Mutations in a nanobody against a SufBD core domain protein

The target is a SufBD core domain-containing protein from Candidatus Chisholmbacteria, belonging to the SUF system for iron-sulfur cluster assembly.

Target sequence: MEVRNYKIGENQSKQIVIEGSGQYVVELVGRGARAEIIGALTASGAEELHVDVTTHHRVPDTSADTFIRAVASDRSKVVLSGMIKIFRGAQKTNAFLTENVLIISDRAKADAVPKLEIEADDVRASHAATVSKINEEQLFYLRSRGLSEQSARELIVEGFLDVARKRIKSKKQ

Starting nanobody (VHH): EVQLVESGGGLVQTGDSLRLSCAASGSISSFDIMAWFRQAPGKQRELVARVLTPDETNYADFAKVRFTISRDTAKQTVYLQMSSLRPEDTAVYYCAVDKGRDRYWGQGTQVTVSS

Structure prediction before any mutation:
Amino acid sequence: MEVRNYKIGENQSKQIVIEGSGQYVVELVGRGARAEIIGALTASGAEELHVDVTTHHRVPDTSADTFIRAVASDRSKVVLSGMIKIFRGAQKTNAFLTENVLIISDRAKADAVPKLEIEADDVRASHAATVSKINEEQLFYLRSRGLSEQSARELIVEGFLDVARKRIKSKKQ
Amino acid sequence: EVQLVESGGGLVQTGDSLRLSCAASGSISSFDIMAWFRQAPGKQRELVARVLTPDETNYADFAKVRFTISRDTAKQTVYLQMSSLRPEDTAVYYCAVDKGRDRYWGQGTQVTVSS
């Protein structure tokens, strides 16, 4: 699994877009450092998608917001792992991690495994993780409006992923 | 929305033990953090202890030896067992729940430790 390291210094802000499997380690090493970590991912066929995101809050007044959505289709496997580590002395940290996986086929598998390690008192941190199957009532409604099953599934998938994609800032030319 | 009701505070003597309770109404999940804070007269509110998920705990340095936090998930209740109480522990004790980005507070319960 590829390891990618990011170091965010004093009063720097960075958006990190997760584009595939890997271990992403984000080091917040200066006061006022801010990270936004975003992923909108799909796994199909027999692919195994493993994403591990860790934020290390080493000094006071840092923030991180991790938001990852993934879709597991066909016979694929998706594992989202997340860790927020707040070191001793890293007061005033704000750290949030959200992981949602949508399973759209019977043979696909998924897991979401968030963890917290907090060694500073005056901090705000939370995890949220869900693994859900496609909503059959939503699928039925779309099909009753004339969409094929495939088109209805694609619309549901795109709507699910767009929640994360909308957070991605546009690249400049 | 979450509402929090603390109980168990009171006037005690140095060396006594006291058990605080906080019951939460509304929906609380295993990922929500339940905690105790305290505020002494003239001081800022400070962490006493928190229950992380799954049932891991985190204590302020002053609380590590004398206080124990625990959680009853079925009752949506967090407890603070305080032992060997000192006058310096005199404060209003507040229950808190961190649900996502939101923090909910109880109204507090007074603990007074006489010498």

Both chains are numbered sequentially, without an antibody scheme. The target site lies mostly on strands, which supply Asp65, Phe96 to Thr98, Pro114, Leu116, Ile118 and Arg124 to Ala129. Loops add Arg88, Glu119 to Asp121, and Val123.

All structures and binding outcomes here are computed, and none is measured. Each step mutates the parent, meaning the best design so far, and is compared with it.

Step 1. Is the Y59K/G100Q variant predicted to bind more tightly than the parent? Prediction: Yes, more tightly. In CDR2, Tyr59 grazes target Asp121, whereas Lys59 makes no lasting contact. In CDR3, Gly100 only brushes target Phe96 and Ser126, while Gln100 hydrogen-bonds through its backbone to Ser126. That bond may help, but the gain cannot be assigned to either mutation alone. Both are carried forward.

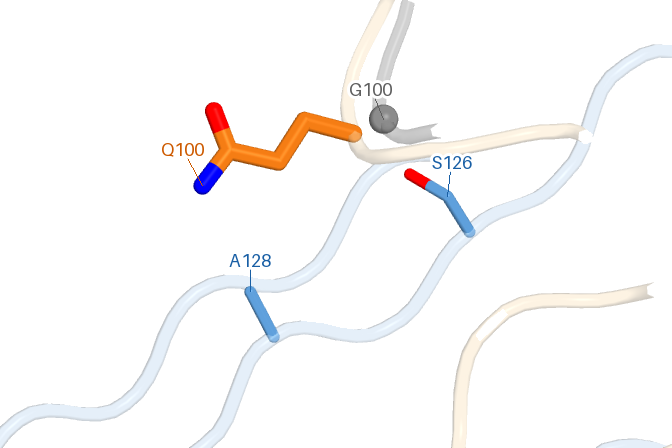
G100Q beside target Ser126 and Ala128, with the old residue gray, the new one orange and target residues blue. These views use one predicted model apiece and draw its polar contacts as dashes; only those that persist from model to model count as bonds in the text.

Step 2. For N58H, in which direction does modelled binding move? Prediction: Upward; binding improves. Asn58 in CDR2 hydrogen-bonds to the backbone of target Ile118. His58 keeps that bond, adds one to target Asp121 and rests against target Ile118 and Glu119. A ring offering both packing surface and polar atoms seems to suit this junction of strand and loop. His58 joins the parent.

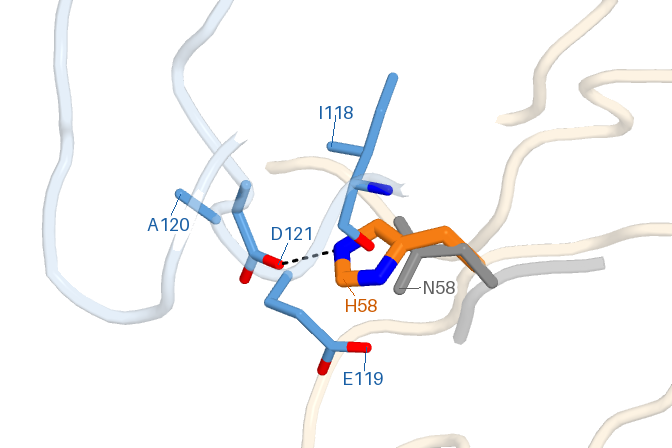
N58H beside target Ile118, Glu119, Ala120 and Asp121.

Step 3. Say whether R103N raises predicted binding. Prediction: It doesn't; it lowers it sharply. Arg103 in CDR3 lies against target Arg124 despite their like charges, and with Asn103 the nanobody has no reliable placement. Arginines can stack their flat guanidinium groups, so the packing may be worth more than the repulsion costs. Arg103 stays.

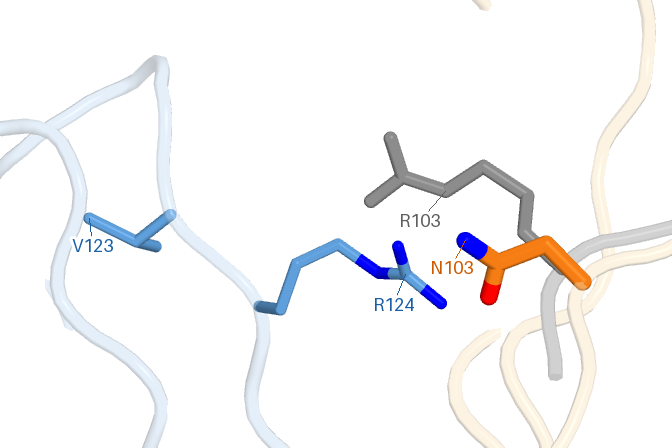
R103N overlaid on the parent's pose, near target Val123 and Arg124.

Step 4. Should I expect D98M/R101N to boost binding? Prediction: No, expect a steep decline. In CDR3, Asp98 only skims target Arg124 and Ala125. Binder Arg101 does more: it forms a salt bridge with target Asp65, leans on target Phe96 and hydrogen-bonds through its backbone to target Arg124. The variant's pose is uncertain. Short, neutral Asn101 is the likelier cause, although Met98 may contribute. Neither is kept.

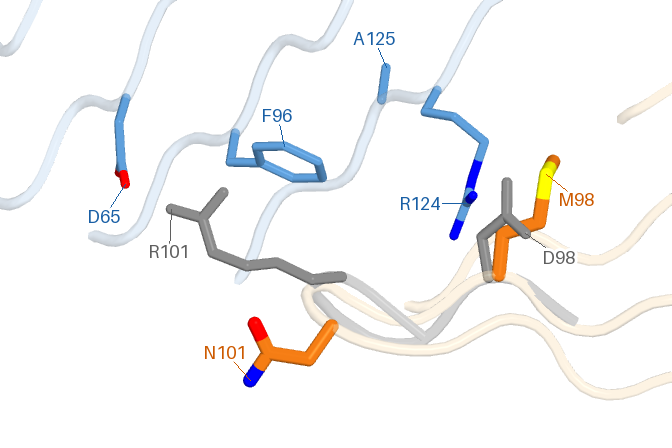
D98M/R101N overlaid on the parent's pose, near target Asp65, Phe96, Arg124 and Ala125.

Step 5. If Q100L/R101F were made, would predicted binding suffer? Prediction: Yes, severely. In the parent, Gln100 bonds to target Ser126 and Arg101 pairs with target Asp65, but the variant yields no trustworthy complex. Phenylalanine could in principle pack against target Phe96, yet it offers no charge to Asp65, which may explain the loss. The parent stands.

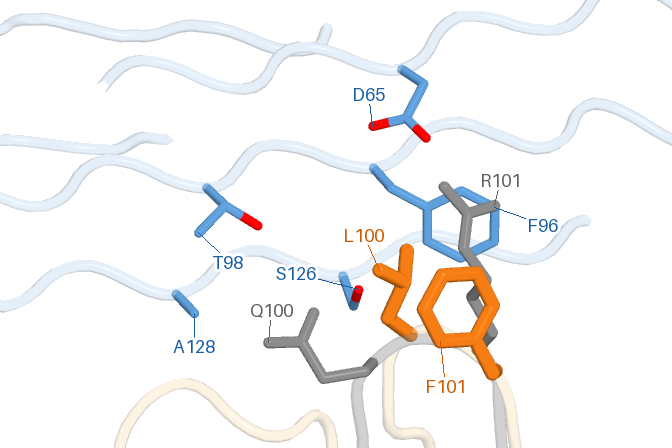
Q100L/R101F overlaid on the parent's pose, near target Asp65, Phe96 and Ser126.

Step 6. Would dropping R101I/R103M from the panel mean missing a better predicted binder? Prediction: No, drop it; binding declines greatly. Both CDR3 arginines, which meet target Asp65, Phe96 and Arg124 between them, become hydrophobic residues, and no convincing pose emerges. Nonpolar bulk alone apparently cannot replace the pair.

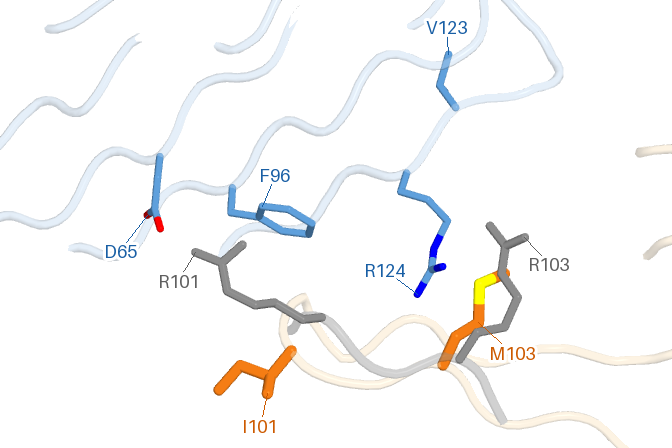
R101I/R103M overlaid on the parent's pose, near target Asp65, Phe96 and Arg124.

Step 7. Is the H58N/Q100G variant expected to bind more tightly than the parent? Prediction: No, less tightly. Both positions return to their starting residues. Asn58 still bonds to and touches target Ile118, but lacks the histidine's contacts with target Glu119 and Asp121, a plausible cost given step 2. Gly100 retains the backbone bond to target Ser126, so that bond does not require glutamine. The parent is unchanged.

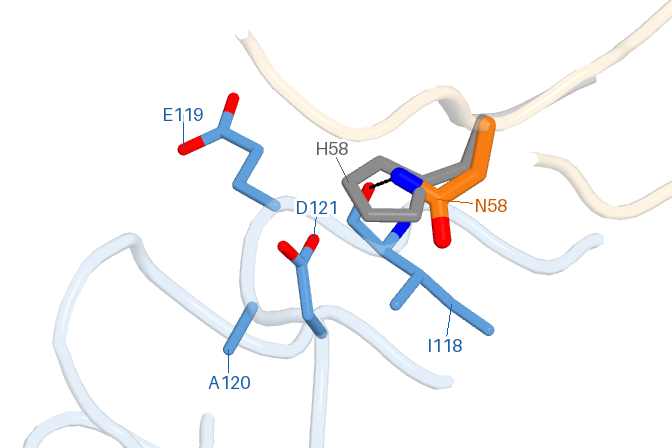
H58N beside target Ile118, Glu119, Ala120 and Asp121.

Step 8. For Q100M, indicate the direction of any change in computed binding. Prediction: Upward; binding improves. Met100 preserves the backbone bond that Gln100 makes to target Ser126, and it also settles against target Phe96, Ser126, His127 and Ala128. A flexible, nonpolar side chain probably covers this strand surface better than a polar amide does. Met100 is carried forward.

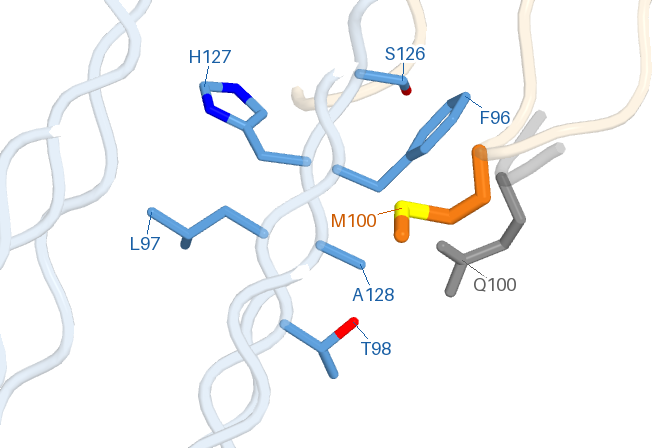
Q100M beside target Phe96, Ser126, His127 and Ala128.

Step 9. Say whether R50W raises modelled binding. Prediction: It doesn't; it lowers it greatly. Arg50 in CDR2 lies along target Ile118 and hydrogen-bonds to the backbone of target Ala120 and Asp121. The Trp50 variant cannot be placed with confidence. A rigid indole with a single donor is probably unable to reproduce the arginine's hold on this loop. Arg50 stays.

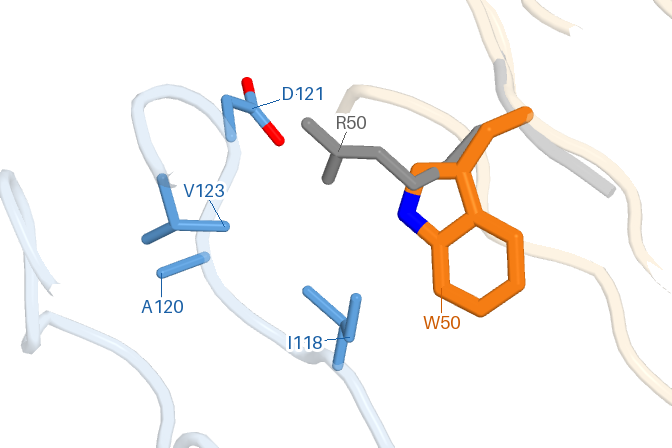
R50W overlaid on the parent's pose, near target Ile118, Ala120 and Asp121.

Step 10. Should I expect a boost in binding from I33L? Prediction: No, expect a decline. Ile33 in CDR1 contacts target Leu116, and so does Leu33. The difference appears nearby, where binder Leu52 loses its packing against target Ile118. Isoleucine's branching may help hold this hydrophobic cluster in shape, and Ile33 is retained.

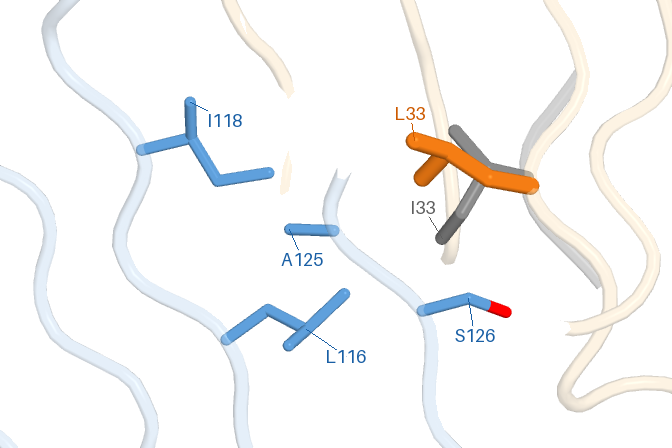
I33L beside target Leu116, Ile118, Ala125 and Ser126.

Step 11. Would computed binding suffer if L52D were made? Prediction: Yes, heavily. Leu52 in CDR2 nestles against target Leu116 and Ile118, whereas Asp52 scarcely reaches the first of them. The likely penalty is lost packing, together with a charge placed beside a nonpolar patch. The parent keeps Leu52.

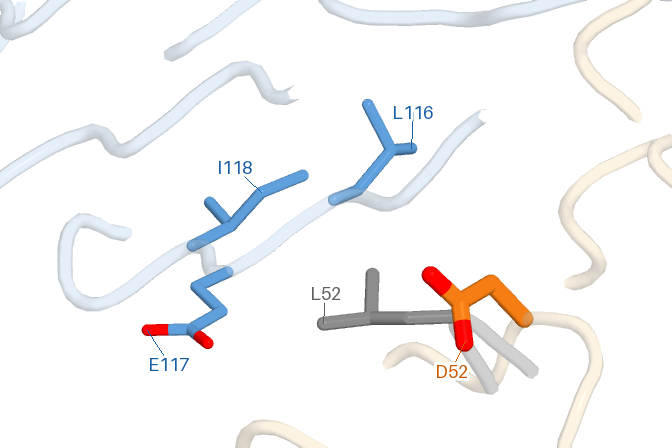
L52D beside target Leu116, Glu117 and Ile118.

Step 12. I'm tempted to drop R103Q. Would I miss a better predicted binder? Prediction: No, drop it; binding falls steeply. The parent's Arg103 rests on target Arg124, while the Gln103 variant has no dependable pose. Glutamine is longer than the asparagine of step 3 but also fares badly, suggesting a need for arginine's full reach or its guanidinium group.

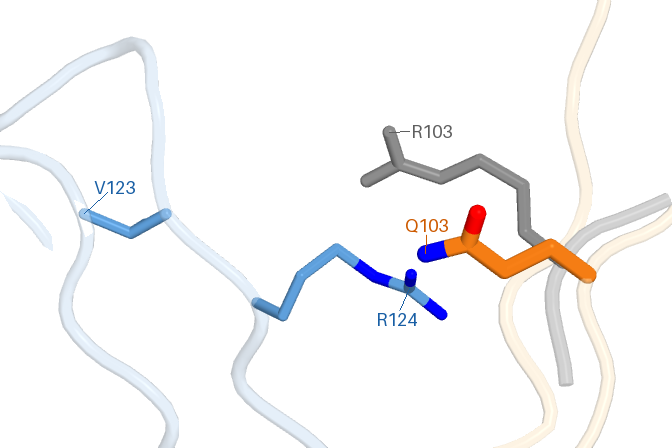
R103Q overlaid on the parent's pose, near target Val123 and Arg124.

Step 13. Is F31E/I33R predicted to bind more tightly than the parent? Prediction: No, far less tightly. In CDR1, Phe31 covers target Pro114, His127, Ala128 and Ala129, whereas Glu31 offers just a hydrogen bond to the Ala129 backbone. Arg33 keeps the isoleucine's contact with target Leu116 and adds a hydrogen bond to target His127, but binder Leu52 loses its packing on that leucine. The new polar bonds apparently fail to repay the lost nonpolar contact, though each mutation's share is unknown. Neither is kept.

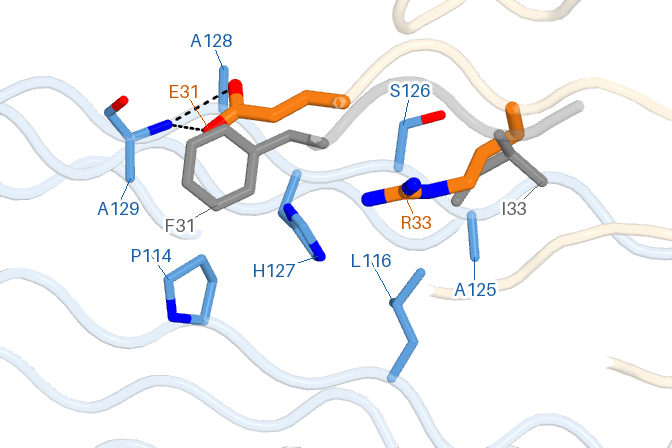
F31E/I33R beside target Pro114, Leu116, His127 and Ala129.

Step 14. For M100L/R101D, which way does modelled binding move? Prediction: Downward, by a large margin. The parent's Met100 and Arg101 both touch target Phe96, and the variant's placement is too uncertain to assign contacts. Asp101 would put a negative charge where arginine pairs with target Asp65, a likely liability. Leu100 is never tried alone, so its effect remains open. The parent stands.

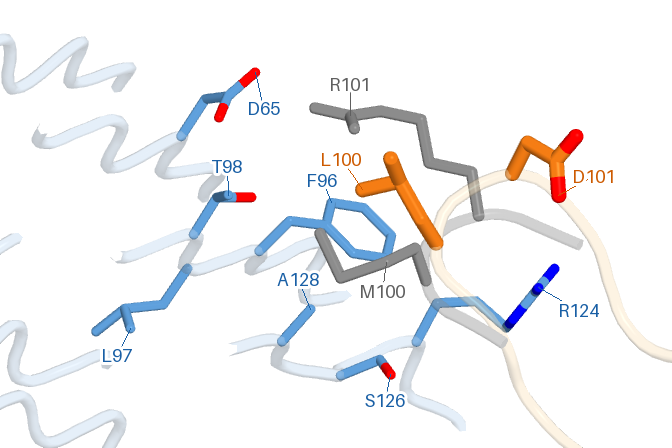
M100L/R101D overlaid on the parent's pose, near target Asp65, Phe96, Arg124 and Ser126.

Step 15. Say whether R50M/D102Q raises predicted binding. Prediction: It doesn't; it lowers it drastically. No well-defined complex results. Methionine might mimic the packing of Arg50 against target Ile118, but its side chain cannot donate hydrogen bonds to the backbone of target Ala120 and Asp121. Asp102 in CDR3 hardly meets target Arg124, so suspicion falls mainly on position 50, in line with step 9. Neither mutation is adopted.

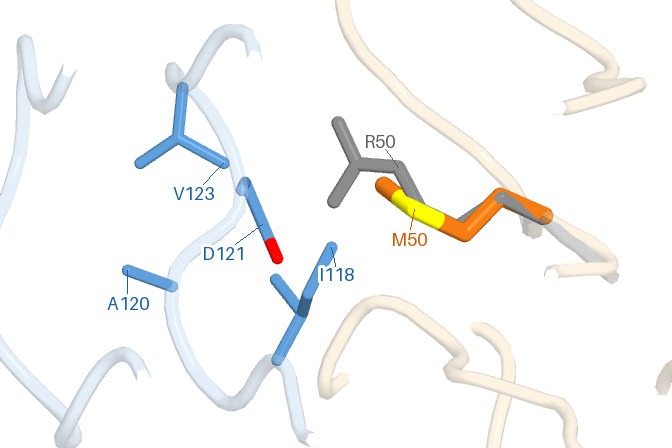
R50M overlaid on the parent's pose, near target Ile118, Ala120 and Asp121.

The best design overall comes from step 8 and carries N58H/Y59K/G100M relative to the start. It is predicted to bind far better than the starting nanobody, and its interface is modelled with confidence.

Final sequence: EVQLVESGGGLVQTGDSLRLSCAASGSISSFDIMAWFRQAPGKQRELVARVLTPDETHKADFAKVRFTISRDTAKQTVYLQMSSLRPEDTAVYYCAVDKMRDRYWGQGTQVTVSS

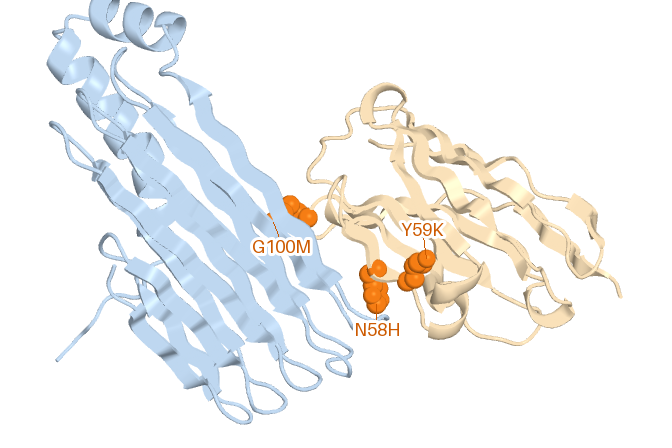
The final complex, with the target pale blue, the binder pale orange and side chains that differ from the start as orange spheres.

On the target's strands, the predictions favor nonpolar binder side chains: Phe31 over target Pro114 and His127 to Ala129, Ile33 and Leu52 at the target's Leu116 and Ile118 patch, and Met100 against target Phe96 and Ser126 to Ala128. At the target loop around Asp121, they favor binder residues that both pack and hydrogen-bond, namely Arg50 and His58.

They also favor binder Arg101 facing target Asp65, although it is only ever mutated alongside another residue, and binder Arg103 against target Arg124. In the final model, binder Asp61 and Asp98 form salt bridges with target Arg88 and Arg124 respectively, but their separate value is untested, as is that of binder Lys59.

The predictions argue against putting charges on the nonpolar patches, changing the branching at binder position 33, or replacing the binder's interface arginines, even the one beside a like charge.